Student: The target is an addiction module antitoxin from Cyanobacteriota, and the site is a patch made mostly of loops, with some helix and strand.

Its sequence is: MTDETPQIQILFSDEFKTRLRTLIKRYRSIRTDLKPLLDELQSGNLIGDQIPGTGYTVFKVRLKNSDIQKGKSGGYRVIYQLRGDTYILLVVIYSKSDQDDIPANQIRDIIDRT

The starting binder, an antibody Fv, is: VH: QVQLQESGPGLVKPSETLSLTCTVSGFSVTKHSLHWVRQAPGKGLEWLGVITHHGKTNYNTPFTSRLTISVDTSKNQFSLKLSSVTAADTAVYYCAREFVFSFLHWGQGTLVTVSS VL: EIVLTQSPDFQSVTPKEKVTITCRASQSVIKLLHWYQQKPDQSPKLLIKHANILQSGIPSRFSGSGSGTDFTLTINSLEAEDAATYYCQQSFSSPWTFGQGTKLEIK

The predicted pose of the binder on its target:
């Protein structure tokens, strides 16, 4: 009986990388704030709320921004996609302080270019 | 190696509470969403509910008033209690581990008969 | 609640033939549709996850296809050991639901 747990691979879109580089300049703790999410995803726990209307299996999760002390409602938003069964694409990250939610068609466009 | 094993009484009287335990090994009950599924004799599979890795529960609609799913982290177990049972609750009960939204690992199942 | 309707309910099949089982969802589940095999007196076993991904250790004669509302499980060359009941299951929306099952028997 060989029922091993598959390994999860986390991938990053170009949009995510670009936004992360910008946010790091303002928020020095962003890597630390991201780590709990990466740990959850690595375990196969796809936390957050599913985003309808993209045609893909996509979630939005709220993360605390340790640099602004506003908790999760005022921190980062991360959008990620489950690709197949073991690949997770980090699609985009943004601070709620900087912008509103990203529309489903824009999320789809980023996924399609990746 | 991942294993799940259901245990509990095989016979329960009507109106009483059905209580089952799933003992797991090869993973921690605090790390994965854990489900109960049942199957009445000769019938299909019926999802009962889930307890998430952070302790939130979600129950299938007919069971919201009668079902409790809980976890015991010290014993690496999770459990099901179903109150006010009738003959309609006679079934094989399975515990299952969710991995990325599918039921990757299942217990062997335990038959519970509700009879006077 | 998302209802999954399988077709056929029952099929008697000759070894080596191709078998097709369908699952129709009452609303889109995207690719969060999975297939299980259950032999008599055994637990269900995951065959196909996320519509079309073969689970490790499952023979390659099994395949899955579909997205949205219409899904298919295919057994390309039936073996005697494939006599079982097959269930589809969605994990898109709570409550999670199963199809009613399709029983395959060997002629």
């Amino acid at each position: 009986m060989t029922d091993e747990t598959p390994q999860i691979q986390i991938l990053f879109s170009d949009e995510f990388k670009t936004r992360l580089r910008t946010l790091i300049k303002r928020y020095r703790s962003i890597r630390t704030d991201l780590k709990p999410l990466l740990d959850e995803l690595q375990s196969g726990n796809l936390i957050g709320d599913q985003i309808p209307g993209t045609g893909y299996t996509v979630f939005k999760v709220r993360l605390k921004n340790s640099d602004i002390q506003k908790g999760k409602s005022g921190g980062y938003r991360v959008i990620y996609q489950l690709r197949g069964d073991t690949y997770i694409l980090l699609v985009v990250i943004y601070s709620k302080s900087d912008q509103d939610d990203i529309p489903a068609n824009q999320i789809r466009d980023i996924i399609d270019r990746t | 190696q991942v294993q799940l094993q259901e245990s509990g009484p095989g016979l329960v009287k009507p109106s009483e509470t059905l209580s089952l335990t799933c003992t797991v090994s090869g993973f921690s009950v605090t790390k994965h969403s854990l489900h109960w599924v049942r199957q009445a004799p000769g019938k299909g599979l019926e999802w009962l509910g889930v307890i998430t890795h952070h302790g939130k529960t979600n129950y299938n609609t007919p069971f919201t008033s009668r079902l409790t799913i809980s976890v015991d982290t010290s014993k690496n177990q999770f459990s099901l209690k179903l109150s006010s049972v009738t003959a309609a609750d006679t079934a094989v009960y399975y515990c299952a581990r969710e991995f990325v939204f599918s039921f990757l690992h299942w217990g062997q199942g335990t038959l519970v008969t509700v009879s006077s | 609640e998302i209802v999954l309707t399988q077709s056929p309910d029952f099929q008697s099949v000759t070894p080596k033939e191709k078998v097709t089982i369908t699952c129709r969802a009452s609303q889109s589940v995207i690719k969060l549709l999975h297939w299980y095999q259950q032999k008599p007196d055994q637990s269900p076993k995951l065959l196909i996850k996320h519509a079309n991904i073969l689970q490790s250790g499952i023979p390659s004669r099994f395949s899955g296809s579909g997205s949205g509302t219409d899904f298919t499980l295919t057994i390309n060359s039936l073996e005697a050991e494939d006599a079982a009941t097959y269930y589809c299951q969605q994990s898109f929306s709570s409550p999670w639901t199963f199809g009613q099952g399709t029983k395959l028997e060997i002629k």

How do they meet?

Tutor: Every structure and binding effect here is predicted rather than measured. Binder residues carry HC or LC, for heavy or light chain, and are numbered sequentially along each chain; unprefixed residues are the target's.

In CDR-H3, HC F99 lies against T5, P6, I8 and G44, while HC V100 and HC F101 together cover the hydrophobic L46, F59 and L82. Around them, HC R97 hydrogen-bonds to T5, HC H53 does so to E40, and LC K49 forms a salt bridge with D85. Each step makes a substitution in the incumbent, the best design so far.

Student: Does LC K31M make the antibody bind the target better?

Tutor: No, it is predicted to bind worse. LC K31, in CDR-L1, has no stable contact with the target, and the methionine variant cannot be placed reliably, so the contacts don't explain the drop. The starting design remains the incumbent.

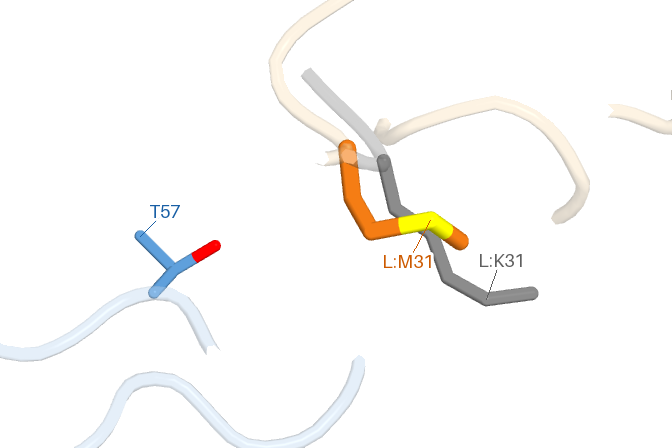
LC K31M near target T57, with the old side chain in gray, the new one in orange and the target in blue. In every panel, a dashed line is a polar contact in that particular model; some don't hold up in repeat predictions, and the text doesn't count them.

Student: Is binding worse or better with HC V100L?

Tutor: Far better, by prediction. The valine touches G44, L46 and L82. Leucine keeps these, reaches I8 and forms a backbone-to-backbone hydrogen bond with G44. Its extra carbon probably fills this hydrophobic patch more completely. Elsewhere, HC V2 gains packing and a backbone hydrogen bond with D3, and HC H54 bonds to E40, while LC H50 comes off D85. This variant becomes the incumbent.

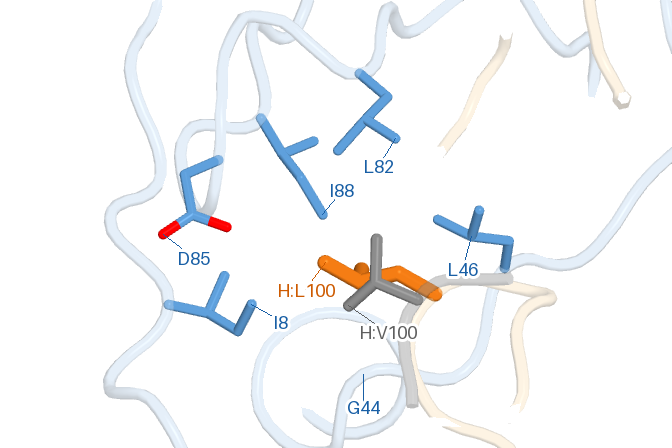
HC V100L with target I8, G44, L46 and L82.

Student: Is HC F99N likely to strengthen binding?

Tutor: No, it is expected to weaken it greatly. In the incumbent, the phenylalanine spans T5, P6, I8, S43 and G44. With asparagine, no dependable binding arrangement emerges. A small polar amide presumably cannot replace that broad nonpolar face, and HC F99 stays.

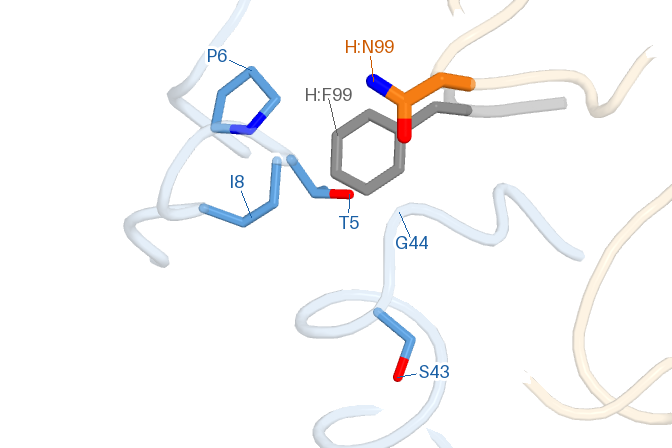
HC F99N with target T5, P6, I8, S43 and G44.

Student: With HC V100L in place, does LC K31M make the antibody bind better?

Tutor: Yes, predicted binding goes up. In this background the lysine rests against G55 and Y56, whereas the methionine hydrogen-bonds to Q50 through its backbone. The backbone of LC S56 gains a bond to D85, and LC F92 loses contact with Q50. The new bonds use the binder's backbone, which suggests a small shift in how the light chain sits. Since the same substitution hurts the starting design, its value seems to depend on HC L100. The incumbent is now HC V100L + LC K31M.

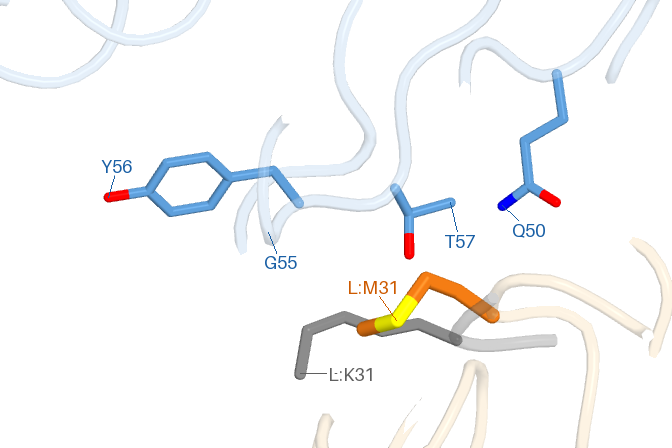
LC K31M with target Q50, G55, Y56 and T57.

Student: Is binding worse or better with HC R97A?

Tutor: Worse, in the prediction. The arginine, at the base of CDR-H3, both hydrogen-bonds to T5 and lies against it, while alanine makes no lasting contact. HC F27 and HC H32 pick up T5, and HC G26 gains a backbone bond with E4, but HC V2 loses D3 and HC F99 loses T5. The long polar side chain appears to hold the target's N-terminal segment in a better position, and it is kept.

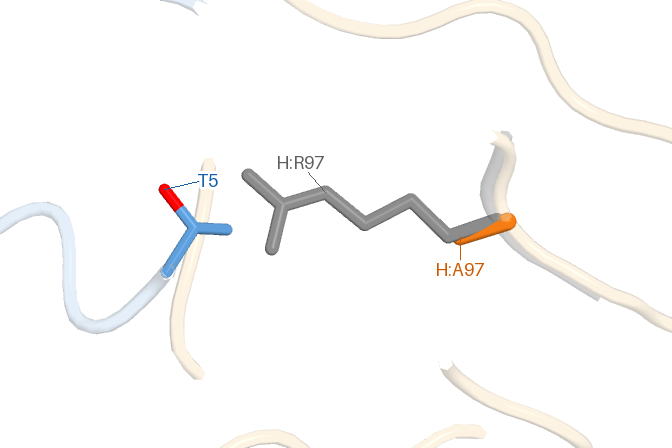
HC R97A beside target T5.

Student: Is HC F99I likely to strengthen binding?

Tutor: No, modelled binding is far weaker. The ring's contacts with T5, P6, I8, S43 and G44 give way to a complex too uncertain to interpret. With isoleucine faring badly as well as asparagine, hydrophobicity alone seems insufficient; the ring's size and flatness probably matter. The incumbent stands.

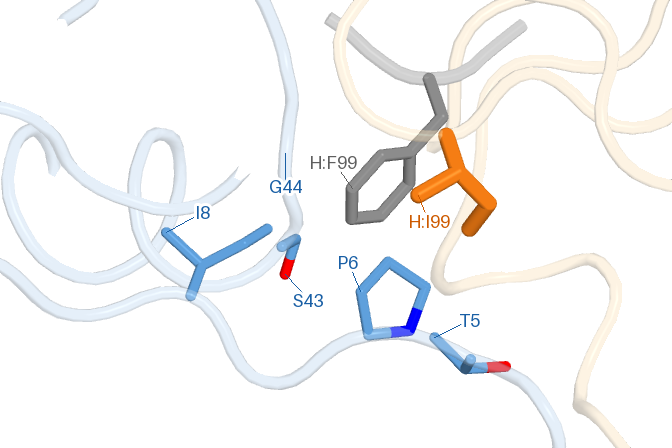
HC F99I with target T5, P6, I8, S43 and G44.

Student: Quick question: does LC K49Y improve binding?

Tutor: No, it is predicted to bind far worse. This framework lysine lies along D85, forms a salt bridge with it and hydrogen-bonds to its backbone. The tyrosine variant has no trustworthy placement. Trading a complementary charge for a bulky neutral ring is the likely cost, so LC K49 stays.

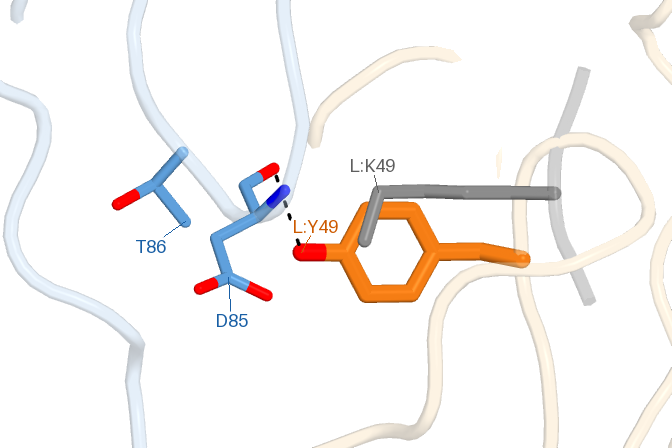
LC K49Y beside target D85 and T86.

Student: Is binding worse or better with LC I30L?

Tutor: Neither; predicted binding is about the same. In CDR-L1, isoleucine and leucine both rest on Q50 and P52, so this surface seems indifferent to where the side chain branches. The incumbent keeps LC I30.

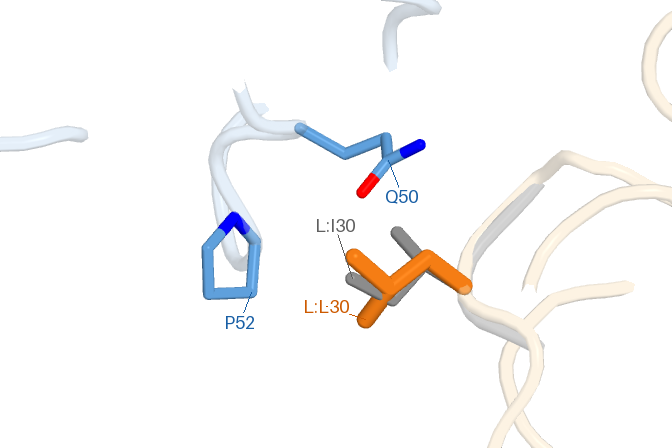
LC I30L with target Q50 and P52.

Student: Is LC H50Y likely to strengthen binding?

Tutor: No, a large loss is predicted. The histidine, in CDR-L2, sits against T57 and L82 in the incumbent, and with tyrosine the antibody finds no clear position on the target. The larger ring may not fit there, though that is an inference. LC H50 is retained.

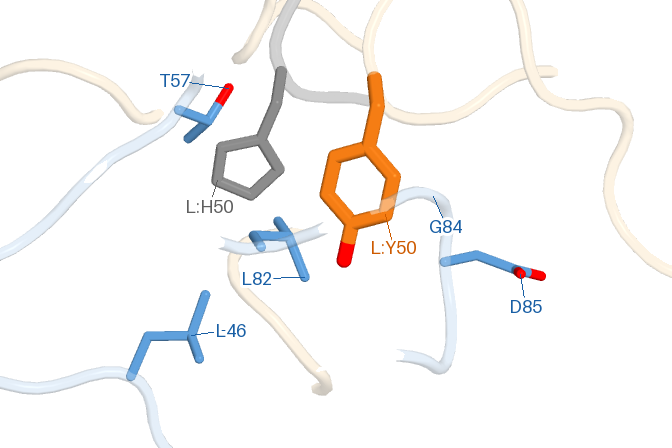
LC H50Y with target L46, T57, L82, G84 and D85.

Student: Does LC I30S make the antibody bind better?

Tutor: No, computed binding stays about the same. Serine gives up the isoleucine's packing against Q50 and P52 but hydrogen-bonds to Q50, while LC L32 loses its contact with Q50. The polar gain may offset the lost packing. The incumbent is unchanged.

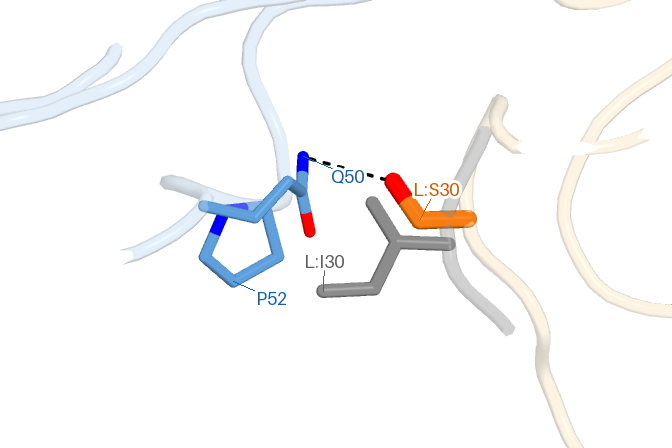
LC I30S with target Q50 and P52.

Student: Is binding worse or better with HC H32Y?

Tutor: Worse, as modelled. The histidine, in CDR-H1, lies against S43 and hydrogen-bonds to its backbone. Tyrosine only grazes T5 and S43. The compact imidazole probably puts a nitrogen at a bonding distance that the longer phenol cannot match with its hydroxyl. HC H32 stays.

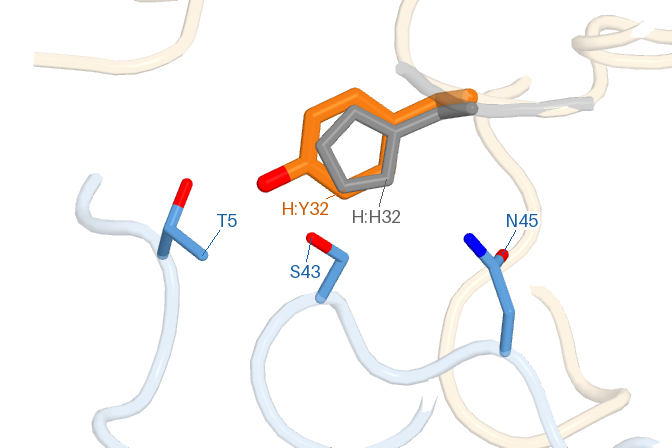
HC H32Y with target T5, S43 and N45.

Student: Is HC L100E likely to strengthen binding?

Tutor: No, it is expected to weaken it sharply. Leucine nestles among I8, G44, L46 and L82, with its backbone bonded to G44, whereas the glutamate variant cannot be positioned with any certainty. Burying a carboxylate among nonpolar groups is costly, which plausibly explains the result. The incumbent keeps HC L100.

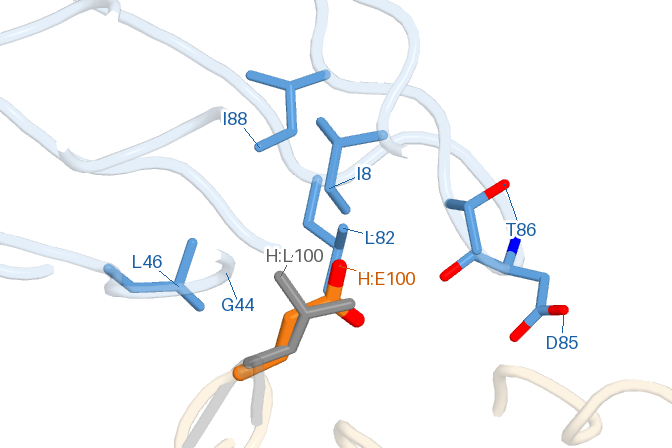
HC L100E, laid onto the earlier design's pose, with target I8, G44, L46 and L82.

Student: Does HC F101K make the antibody bind better?

Tutor: Yes, predicted binding goes up by a large margin. Lysine lies against L46 and F59, as the phenylalanine does, presumably using the hydrocarbon part of its side chain, and LC M31 gains contact with T57. No salt bridge appears for the new charge, so the contacts don't account for a gain this large. The substitution joins the incumbent.

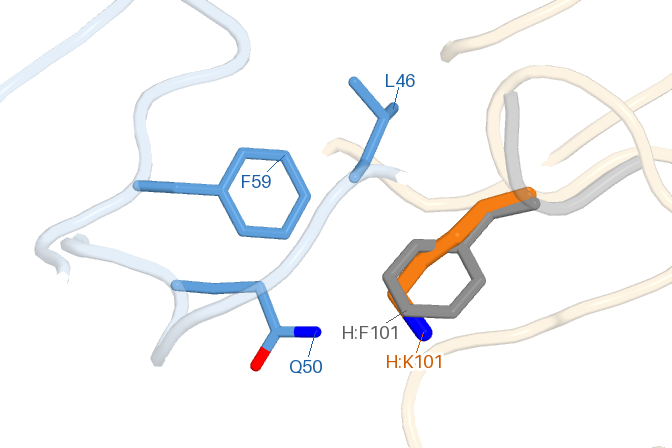
HC F101K with target L46, Q50 and F59.

Student: Is binding worse or better with LC S56G?

Tutor: Neither; the prediction is essentially unchanged. This CDR-L2 serine hydrogen-bonds to D85 through its backbone, and glycine does the same, so the side chain seems dispensable. LC S56 remains.

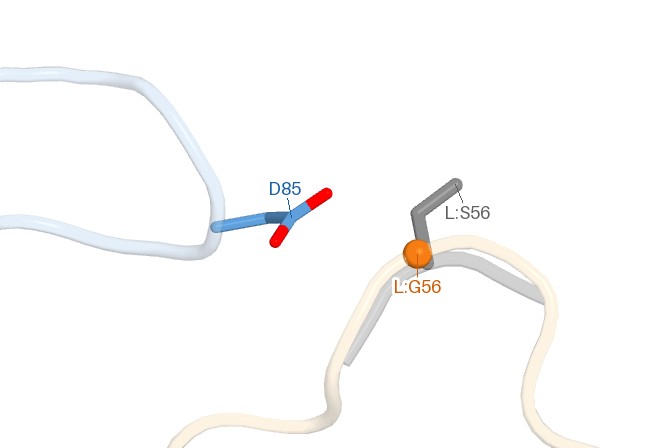
LC S56G beside target D85.

Student: Is LC S56T likely to strengthen binding?

Tutor: No, it is predicted to be about neutral. Threonine keeps the backbone bond to D85 and also bonds to it through its side chain. That may earn little because water competes for the same groups. The incumbent stands.

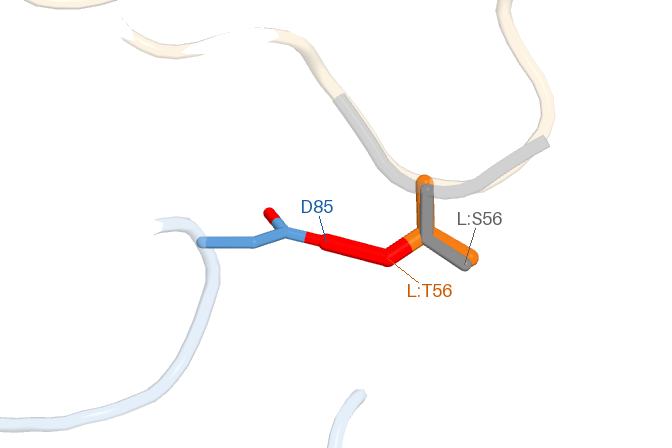
LC S56T beside target D85.

Student: Which design is best overall?

Tutor: HC V100L + HC F101K + LC K31M. It is predicted to bind far better than the start, and its interface is modelled with confidence.

Its sequence is: VH: QVQLQESGPGLVKPSETLSLTCTVSGFSVTKHSLHWVRQAPGKGLEWLGVITHHGKTNYNTPFTSRLTISVDTSKNQFSLKLSSVTAADTAVYYCAREFLKSFLHWGQGTLVTVSS VL: EIVLTQSPDFQSVTPKEKVTITCRASQSVIMLLHWYQQKPDQSPKLLIKHANILQSGIPSRFSGSGSGTDFTLTINSLEAEDAATYYCQQSFSSPWTFGQGTKLEIK

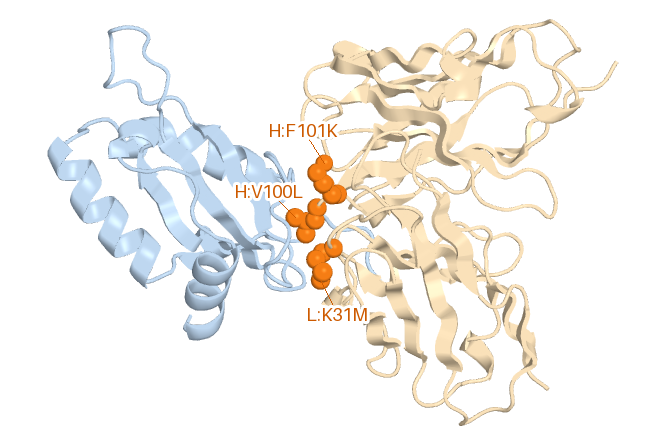
The whole final complex, with the target in pale blue, the binder in pale orange and the side chains that differ from the start as orange spheres.

Student: What does this target want from a binder?

Tutor: The predictions favor a CDR-H3 that covers the nonpolar surface around P6, I8, L46, F59 and L82. That means phenylalanine at HC 99, leucine over valine at HC 100, and lysine over phenylalanine at HC 101, though the reason for that last preference is unclear.

Around this core they favor well-placed polar partners: HC R97 for T5, HC H32 for the backbone of S43, and the positive LC K49 for D85, with the compact LC H50 against T57 and L82. Methionine at LC 31 is favored only with HC L100 present. LC 30 tolerates leucine or serine, and LC 56 glycine or threonine, without clear gain.

They disfavor replacing the ring at HC 99 with a smaller side chain, putting an acid at HC 100, trimming HC R97 to alanine, and placing tyrosine at HC 32, LC 49 or LC 50.